Q: What is the starting design, and how does it sit on its target?

The target, an EfeO-type cupredoxin-like protein from an Actinomycetes bacterium: MSRRGFRSAAVVVVLALGALSTGCTSTPSDPLVIPGDTPDSLAPDGAVIELSDVTLKPRVVEITEGGSVVWINRDRTAHQLVSLAPNVFETPRLNEGESHVQSFTKPGTYPYFCTIHNEMKGTIVVYYAH

The starting minibinder, 77 residues long: QSPYDFDLDLIRRELREMGKSEEEVEATAEFVRNLSLEIKKFLHRIIPRAQPESDAERVQVIYNYYDARMEYEEKNQ

Backbone model:
Amino acid sequence: MSRRGFRSAAVVVVLALGALSTGCTSTPSDPLVIPGDTPDSLAPDGAVIELSDVTLKPRVVEITEGGSVVWINRDRTAHQLVSLAPNVFETPRLNEGESHVQSFTKPGTYPYFCTIHNEMKGTIVVYYAH
Amino acid sequence: QSPYDFDLDLIRRELREMGKSEEEVEATAEFVRNLSLEIKKFLHRIIPRAQPESDAERVQVIYNYYDARMEYEEKNQ
Repeated sequence: MSRRGFRSAAVVVVLALGALSTGCTSTPSDPLVIPGDTPDSLAPDGAVIELSDVTLKPRVVEITEGGSVVWINRDRTAHQLVSLAPNVFETPRLNEGESHVQSFTKPGTYPYFCTIHNEMKGTIVVYYAH
Repeated sequence: QSPYDFDLDLIRRELREMGKSEEEVEATAEFVRNLSLEIKKFLHRIIPRAQPESDAERVQVIYNYYDARMEYEEKNQ
């Protein structure tokens, strides 16, 4: 069920997304990060996001530029987290008990998702420091 | 060759046989072309790191990406 099955599955994905084909979906040419619109703030230098119950806790995290986020997988199932903007950040596959640290040097808003679980979508907001 | 090199002419033909209008045929073909490009530019690097064990899991990665992107675009459009 290799190449033939994948090509059939791709057709299913295309048909499932067909209602959205008019006017259409395109890949953003710029990162899904909005530089310079993030206000100055007293946000912390870092945050911890727990992955449990197939959920990001918290779903939205606010940090100061230069800060870091740590994802810690407390689920028995694996997770992999990837920014919507290409090449901004990605984690490896995180098995139970594994963690990943990501630094953010550029202010902006960084939406991301779990490649494995459809429900898991989150956002890192990075503020200017003063 | 690549499993992501979709045969657009075959897809157009199949859609016409299903009774889709020419507008739907061309919109779908354009979407599949962009999907193939997106996979080749970005997702082909991401999918192996998820360590999928089946083609269904590979398709799930692609679906989860586009679902998240559409949700974000709807909220920020």

A: The binder presents its third and fourth helices. On helix 3, Phe42 and Ile46 cover target Val82, while Arg45 and Arg49 form salt bridges with target Glu90. On helix 4, Asn64 hydrogen-bonds to the target's Thr115 backbone and Asn118, Tyr65 rests on target Leu84 and Phe113, and Asp67 and Glu71 pair with target Lys121. All structures and binding effects here are computed, not measured, and may be mistaken.

Q: Each round alters the best design so far. What happens with Phe42Trp and Glu74Gln?

A: They are predicted to improve binding, and both are kept. Trp42 lies against target Val82 and Pro86 as phenylalanine did, and its larger ring may cover that nonpolar patch better. Position 74 has no lasting contact before or after. The pose also shifts, bringing binder Tyr63 against target Leu17, so the source of the gain is uncertain.

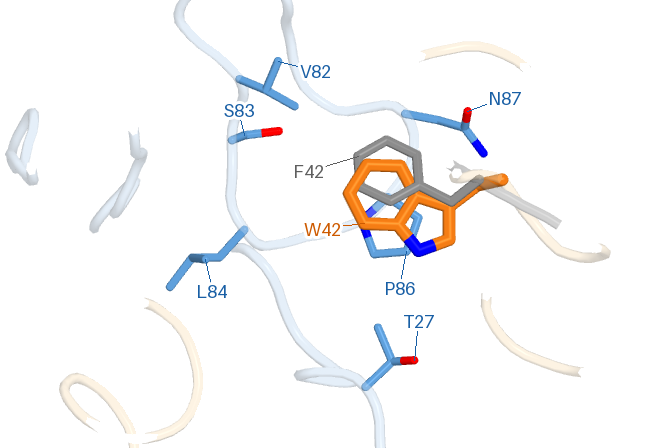
Phe42Trp near target Val82, Pro86 and Asn87, with the old side chain gray, the new one orange and target residues blue. Only one of the repeated predictions is pictured each time, with dashes for its possible hydrogen bonds; the text follows the consensus of the predictions, so the two can differ.

Q: What about Arg49Asn with Glu71Lys?

A: This pair is predicted to weaken binding greatly. No reliable pose emerges, but both original residues formed salt bridges. Asparagine has no charge to offer target Glu90, and lysine would put a positive charge beside target Lys121. Either could explain the loss.

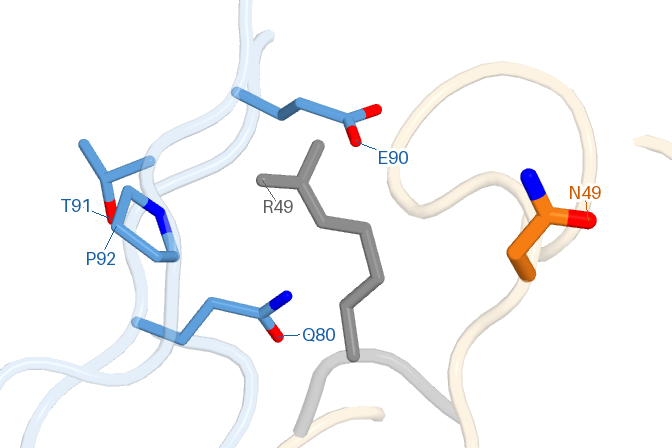
Arg49Asn laid onto the earlier pose, near target Gln80, Glu90 and Pro92.

Q: How do Gln60Ile, Asn64Tyr and Glu71Asp fare on helix 4?

A: They are far inferior by the score, and the binder's placement becomes uncertain. Gln60 only grazed target Thr115 and Ile116, and Glu71 paired with target Lys121. Asn64 hydrogen-bonded to the target's Thr115 backbone and Asn118, which a bulky tyrosine probably cannot reproduce, though that replacement is not isolated.

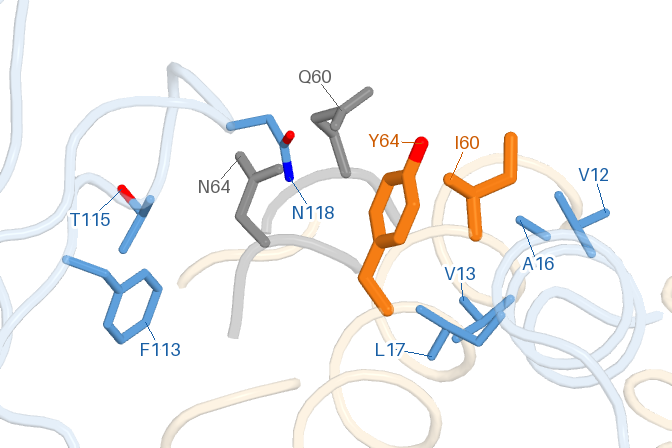
Asn64Tyr and Gln60Ile laid onto the earlier pose, with target Phe113, Thr115 and Asn118.

Q: And Val61Ile with Tyr65Val, on the same helix?

A: A large boost to binding is predicted, and both are carried forward. Ile61 keeps valine's contact with target Thr115. Val65 stays on target Phe113 but gives up tyrosine's contact with target Leu84.

The pose shifts, perhaps because a smaller residue at 65 lets the helices settle differently. Binder Glu38 gains a hydrogen bond to target Asn87, Trp42 also reaches that residue, and binder Ile39 meets target Pro86. Meanwhile binder Asp55, Tyr63 and Asn64 leave target Phe6, Leu17 and Phe113, respectively.

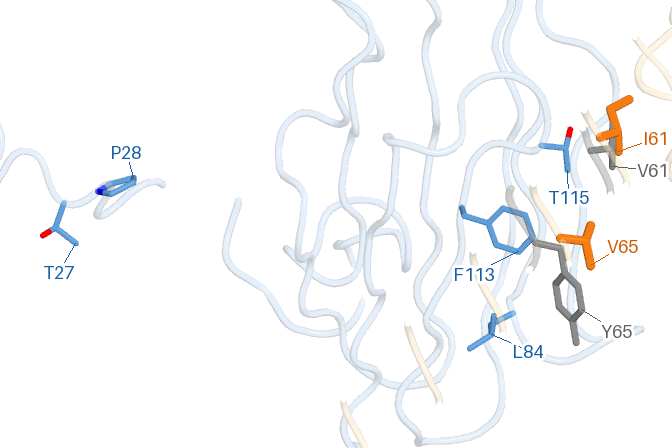
Tyr65Val and Val61Ile with target Leu84, Phe113 and Thr115.

Q: What follows from Ala50Arg, Ile61Thr and Asp67Asn?

A: The trio is predicted to impair binding severely, with no dependable pose. Ala50, at the end of helix 3, sat against target Gln80 and made a backbone hydrogen bond to target Arg93, where another arginine could bring crowding and repulsion. Thr61 would offer target Thr115 less nonpolar surface, and Asn67 removes the charge from a residue that hydrogen-bonded to target Asn118.

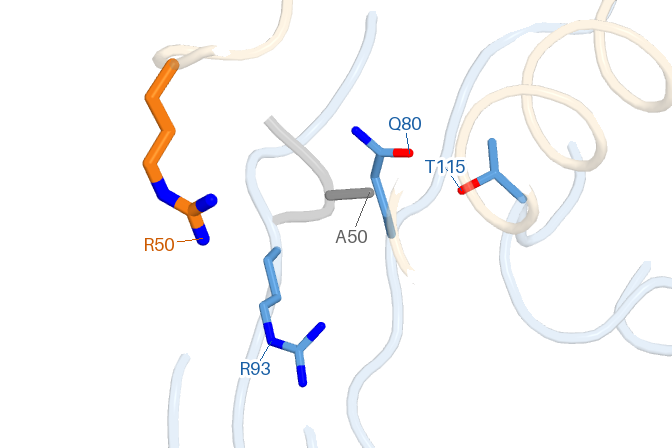
Ala50Arg laid onto the earlier pose, beside target Gln80 and Arg93.

Q: What do Tyr63Gln and Asn64Ile do?

A: They are predicted to be very harmful, and the complex cannot be modelled with confidence. Tyr63 merely brushed target Asn118, whereas Asn64 hydrogen-bonded to the target backbone at Thr115 and Ile116. Isoleucine's side chain cannot make such bonds, so it is the likelier cause.

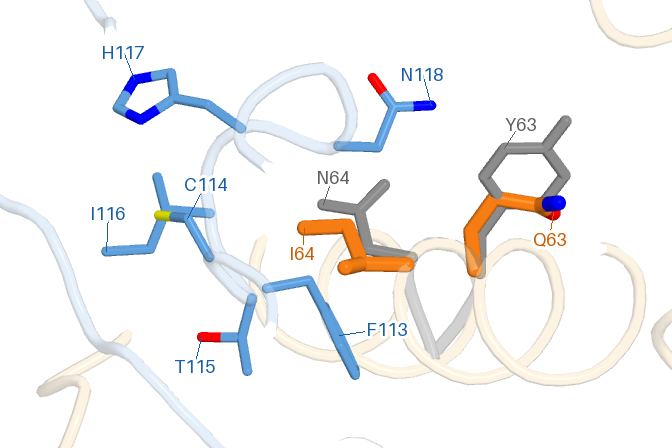
Asn64Ile and Tyr63Gln laid onto the earlier pose, near target Thr115, Ile116 and Asn118.

Q: How does Ile61Leu with Asp67Thr compare?

A: It is inferior by the score. Leu61 touches target Ile116 as well as Thr115, and Thr67 preserves aspartate's hydrogen bond to target Asn118. The pose moves, but these contacts do not explain the decline.

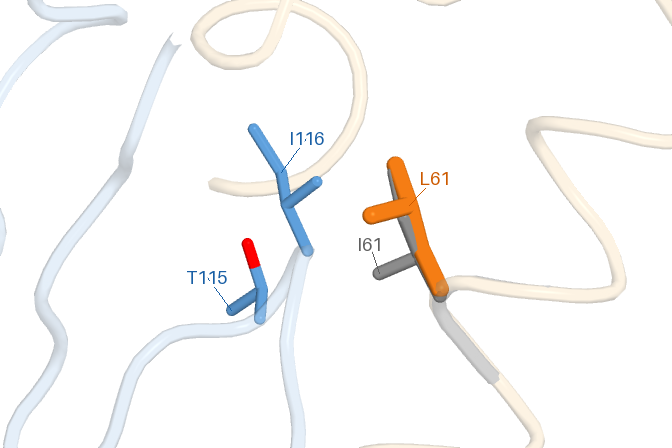
Ile61Leu with target Thr115 and Ile116, the old binder laid onto the new pose.

Q: What is the effect of Arg45Gln, Asp67Glu and Ala68Leu?

A: Binding is predicted to diminish sharply. Gln45 loses arginine's salt bridge to target Glu90 and hydrogen bond to target Asn87, and Glu67 no longer bonds to target Asn118. Leu68 extends alanine's contact with target Phe113 to Leu84 and Lys121, but its bulk may displace the helix. Binder Asn64 loses its packing against target Thr115 and its bond to the Ile116 backbone, and binder Glu38 lets go of target Asn87.

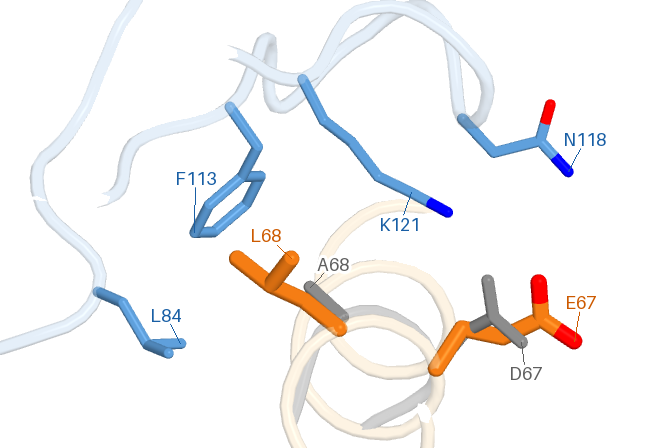
Ala68Leu and Asp67Glu near target Leu84, Phe113, Asn118 and Lys121, the old binder laid onto the new pose.

Q: What about Ile46His and Ala50Ile on helix 3?

A: They are predicted to weaken binding substantially, leaving the pose unresolved. Ile46 lay against target Val82 and Glu90, with its backbone bonded to target Gln80. Histidine is more polar and differently shaped, while isoleucine at 50 may be too large for alanine's place by target Gln80 and Arg93.

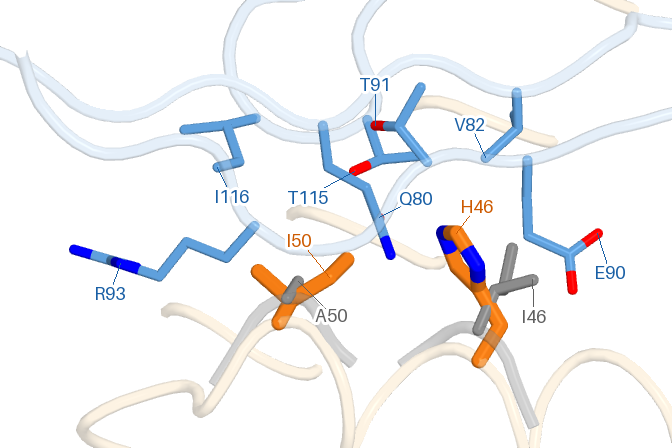
Ile46His and Ala50Ile laid onto the earlier pose, among target Gln80, Val82, Glu90 and Arg93.

Q: And Ile46Ala with Gln60Asn?

A: By the score this is far inferior, and no trustworthy placement is found. Gln60 had only a glancing contact with target Thr115. That points suspicion at Ala46, which lacks most of the side chain that covered target Val82 and Glu90.

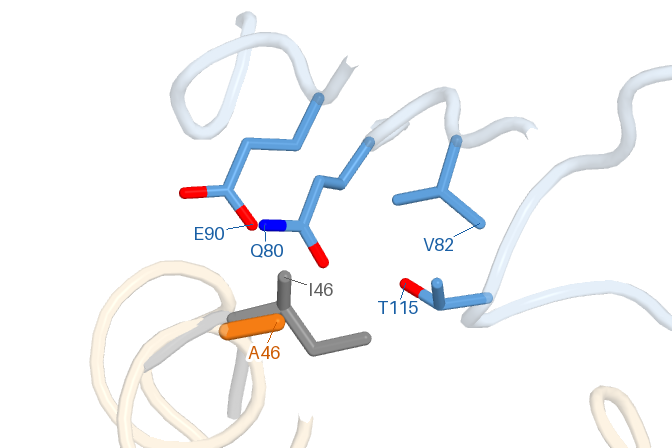
Ile46Ala with target Gln80, Val82 and Glu90.

Q: How do Trp42Lys and Asp67Gln turn out?

A: The prediction is that they impair binding heavily, and the docking is uncertain. Lysine puts a flexible, charged chain where a broad ring covered target Val82, Pro86 and Asn87, probably a poor match. The longer Gln67 may also miss aspartate's hydrogen bond to target Asn118.

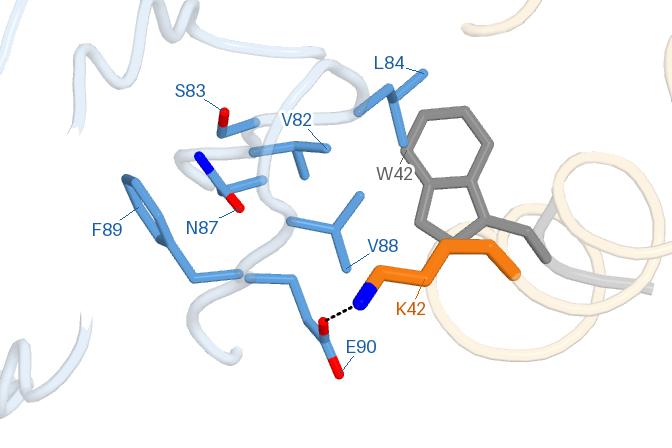
Trp42Lys near target Val82, Leu84 and Asn87.

Q: What comes of Ala50Asp, Ala68Val and Arg69Met?

A: Together they are predicted to diminish binding greatly, without a credible pose. Arg69 only skimmed target Leu84 and Pro86. The alanines sat directly against the target, Ala50 at Gln80 and Ala68 at Phe113, so larger side chains may not fit, even though aspartate could in principle attract target Arg93.

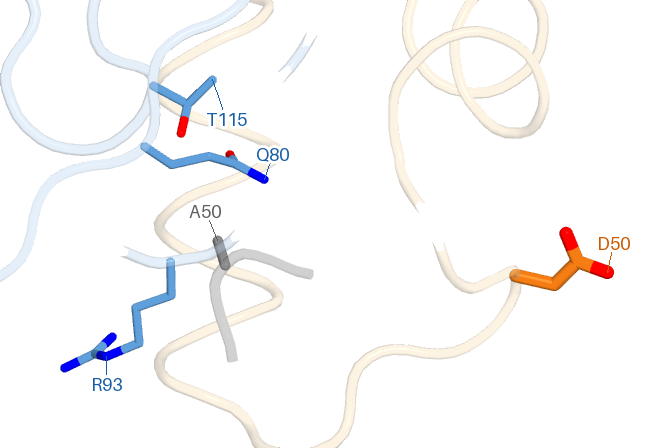
Ala50Asp laid onto the earlier pose, beside target Gln80 and Arg93.

Q: What about Ile39Lys, Trp42Phe and Ile61Thr?

A: This combination is predicted to be strongly harmful, and it yields no settled arrangement. Ile39 touched target Pro86, Trp42 covered target Val82, Pro86 and Asn87, and Ile61 met target Thr115. Each replacement is smaller or more polar, so the loss may reflect thinner nonpolar packing on both helices.

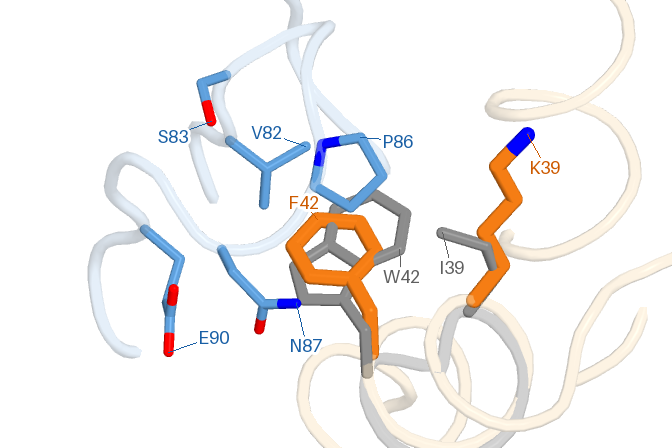
Trp42Phe and Ile39Lys laid onto the earlier pose, near target Val82, Pro86 and Asn87.

Q: How do Ile39Glu, Ala56Ser and Glu71Asp fare?

A: They are predicted to strengthen binding, and all three join the best design so far. Glu39 only grazes target Pro86, and position 56 remains without steady contact. Asp71 still touches target Lys121 but lacks glutamate's salt bridge. Binder Asp67 now pairs with that lysine and gives up its hydrogen bond to target Asn118. The contacts offer no clear reason for the gain.

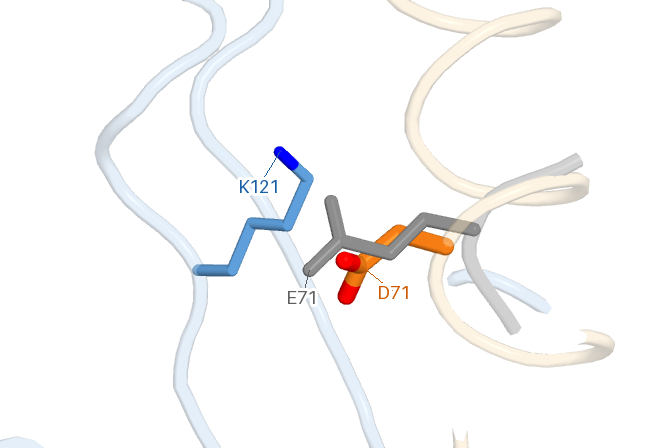
Glu71Asp beside target Lys121.

Q: What happens with Leu37Glu, Trp42Phe and Asp67Ser?

A: The variant is far inferior by the score. Position 37 stays clear of the target. Phe42 retains target Pro86 and Asn87 but loses Val82, and Ser67 trades the salt bridge with target Lys121 for a hydrogen bond to target Asn118. Binder Asp71 picks up the bridge and Glu39 settles on target Pro86, but binder Asn64 loses its bond to the target's Ile116 backbone. That loss and the smaller ring are plausible causes.

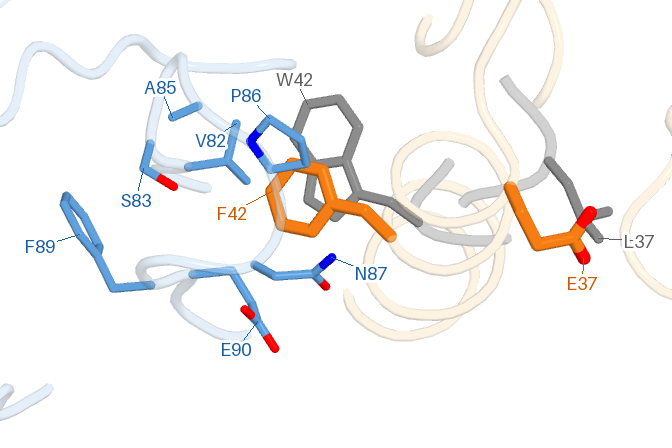
Trp42Phe and Leu37Glu with target Val82, Pro86 and Asn87.

Q: And Ile46Val with Ala50Glu?

A: A large weakening of binding is predicted. Val46 keeps target Gln80 and Val82 but no longer reaches Glu90. Glu50 loses alanine's contacts with target Gln80 and Arg93, and binder Arg49 comes away from target Glu90 and Pro92. The end of helix 3 seems to loosen, and new contacts from binder Glu39, Asp67 and Arg69 apparently do not compensate.

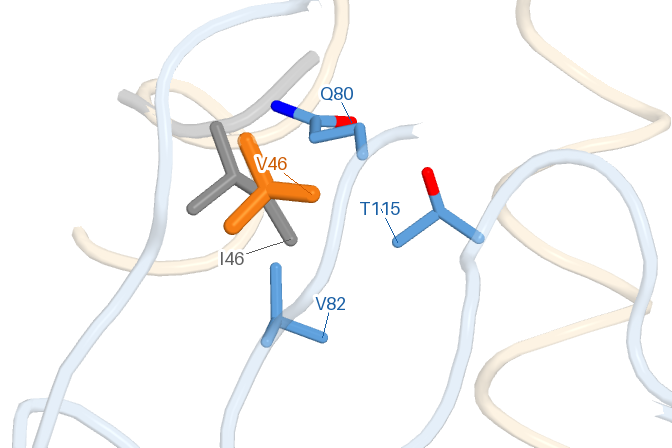
Ile46Val near target Gln80 and Val82, the old binder laid onto the new pose.

Q: What do Arg49Leu and Tyr72Arg do?

A: They are predicted to impair binding considerably. Leu49 preserves the backbone hydrogen bond with target Arg93 but loses the Glu90 salt bridge and the packing against Glu90 and Pro92. Arg72, on helix 4, touches target Leu84 but misses Pro111, which tyrosine's ring reached. These losses probably outweigh the contacts that binder Glu39, Arg69 and Asp71 gain with target Pro86, Leu84 and Lys121, respectively.

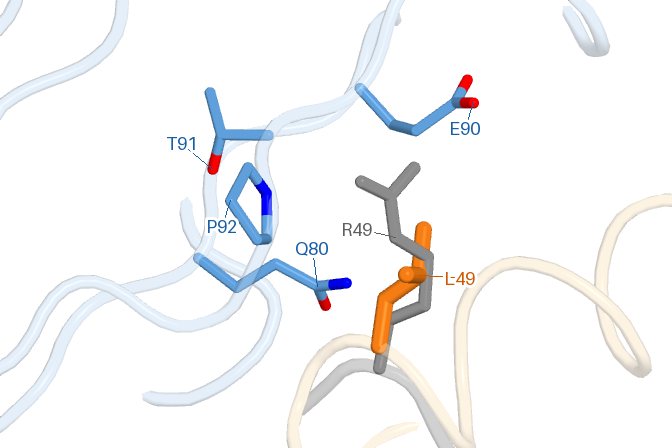
Arg49Leu with target Gln80, Glu90 and Pro92.

Q: Which design is best overall?

A: It is the one carrying Ile39Glu, Phe42Trp, Ala56Ser, Val61Ile, Tyr65Val, Glu71Asp and Glu74Gln. It is far superior to the start by the score, and its interface is modelled with confidence.

Its sequence is: QSPYDFDLDLIRRELREMGKSEEEVEATAEFVRNLSLEEKKWLHRIIPRAQPESDSERVQIIYNVYDARMDYEQKNQ

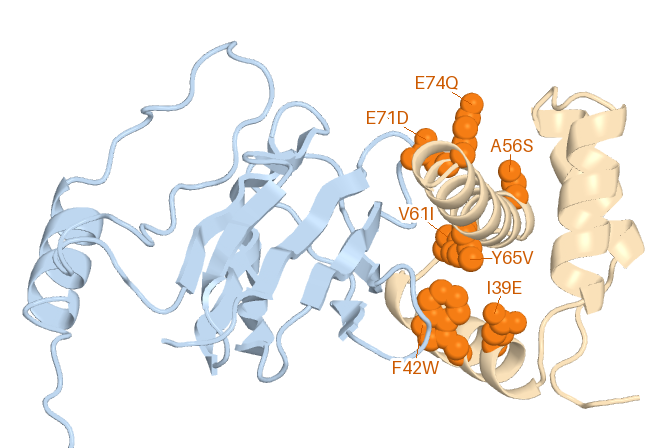
The final complex, with the target pale blue, the binder pale orange and side chains that differ from the start as orange spheres.

Q: What does this target want from a binder?

A: On helix 3, the predictions favor a broad aromatic tryptophan at 42 over target Val82 and Pro86, isoleucine at 46 beside it, arginines at 45 and 49 for target Glu90, and a small alanine at 50 by target Gln80 and Arg93.

On helix 4, they favor isoleucine at 61 against target Thr115 and asparagine at 64 to hydrogen-bond with the target backbone. Compact valine at 65 and alanine at 68 suit target Phe113, acidic residues at 67 and 71 face target Lys121, and tyrosine at 72 spans target Leu84 and Pro111.

The predictions argue against enlarging 50 or 68, shrinking 42 or 46, removing the amide at 64 or the arginines at 45 and 49, and putting positive charge opposite target Lys121. Because replacements always come in groups, these preferences are inferences about each position.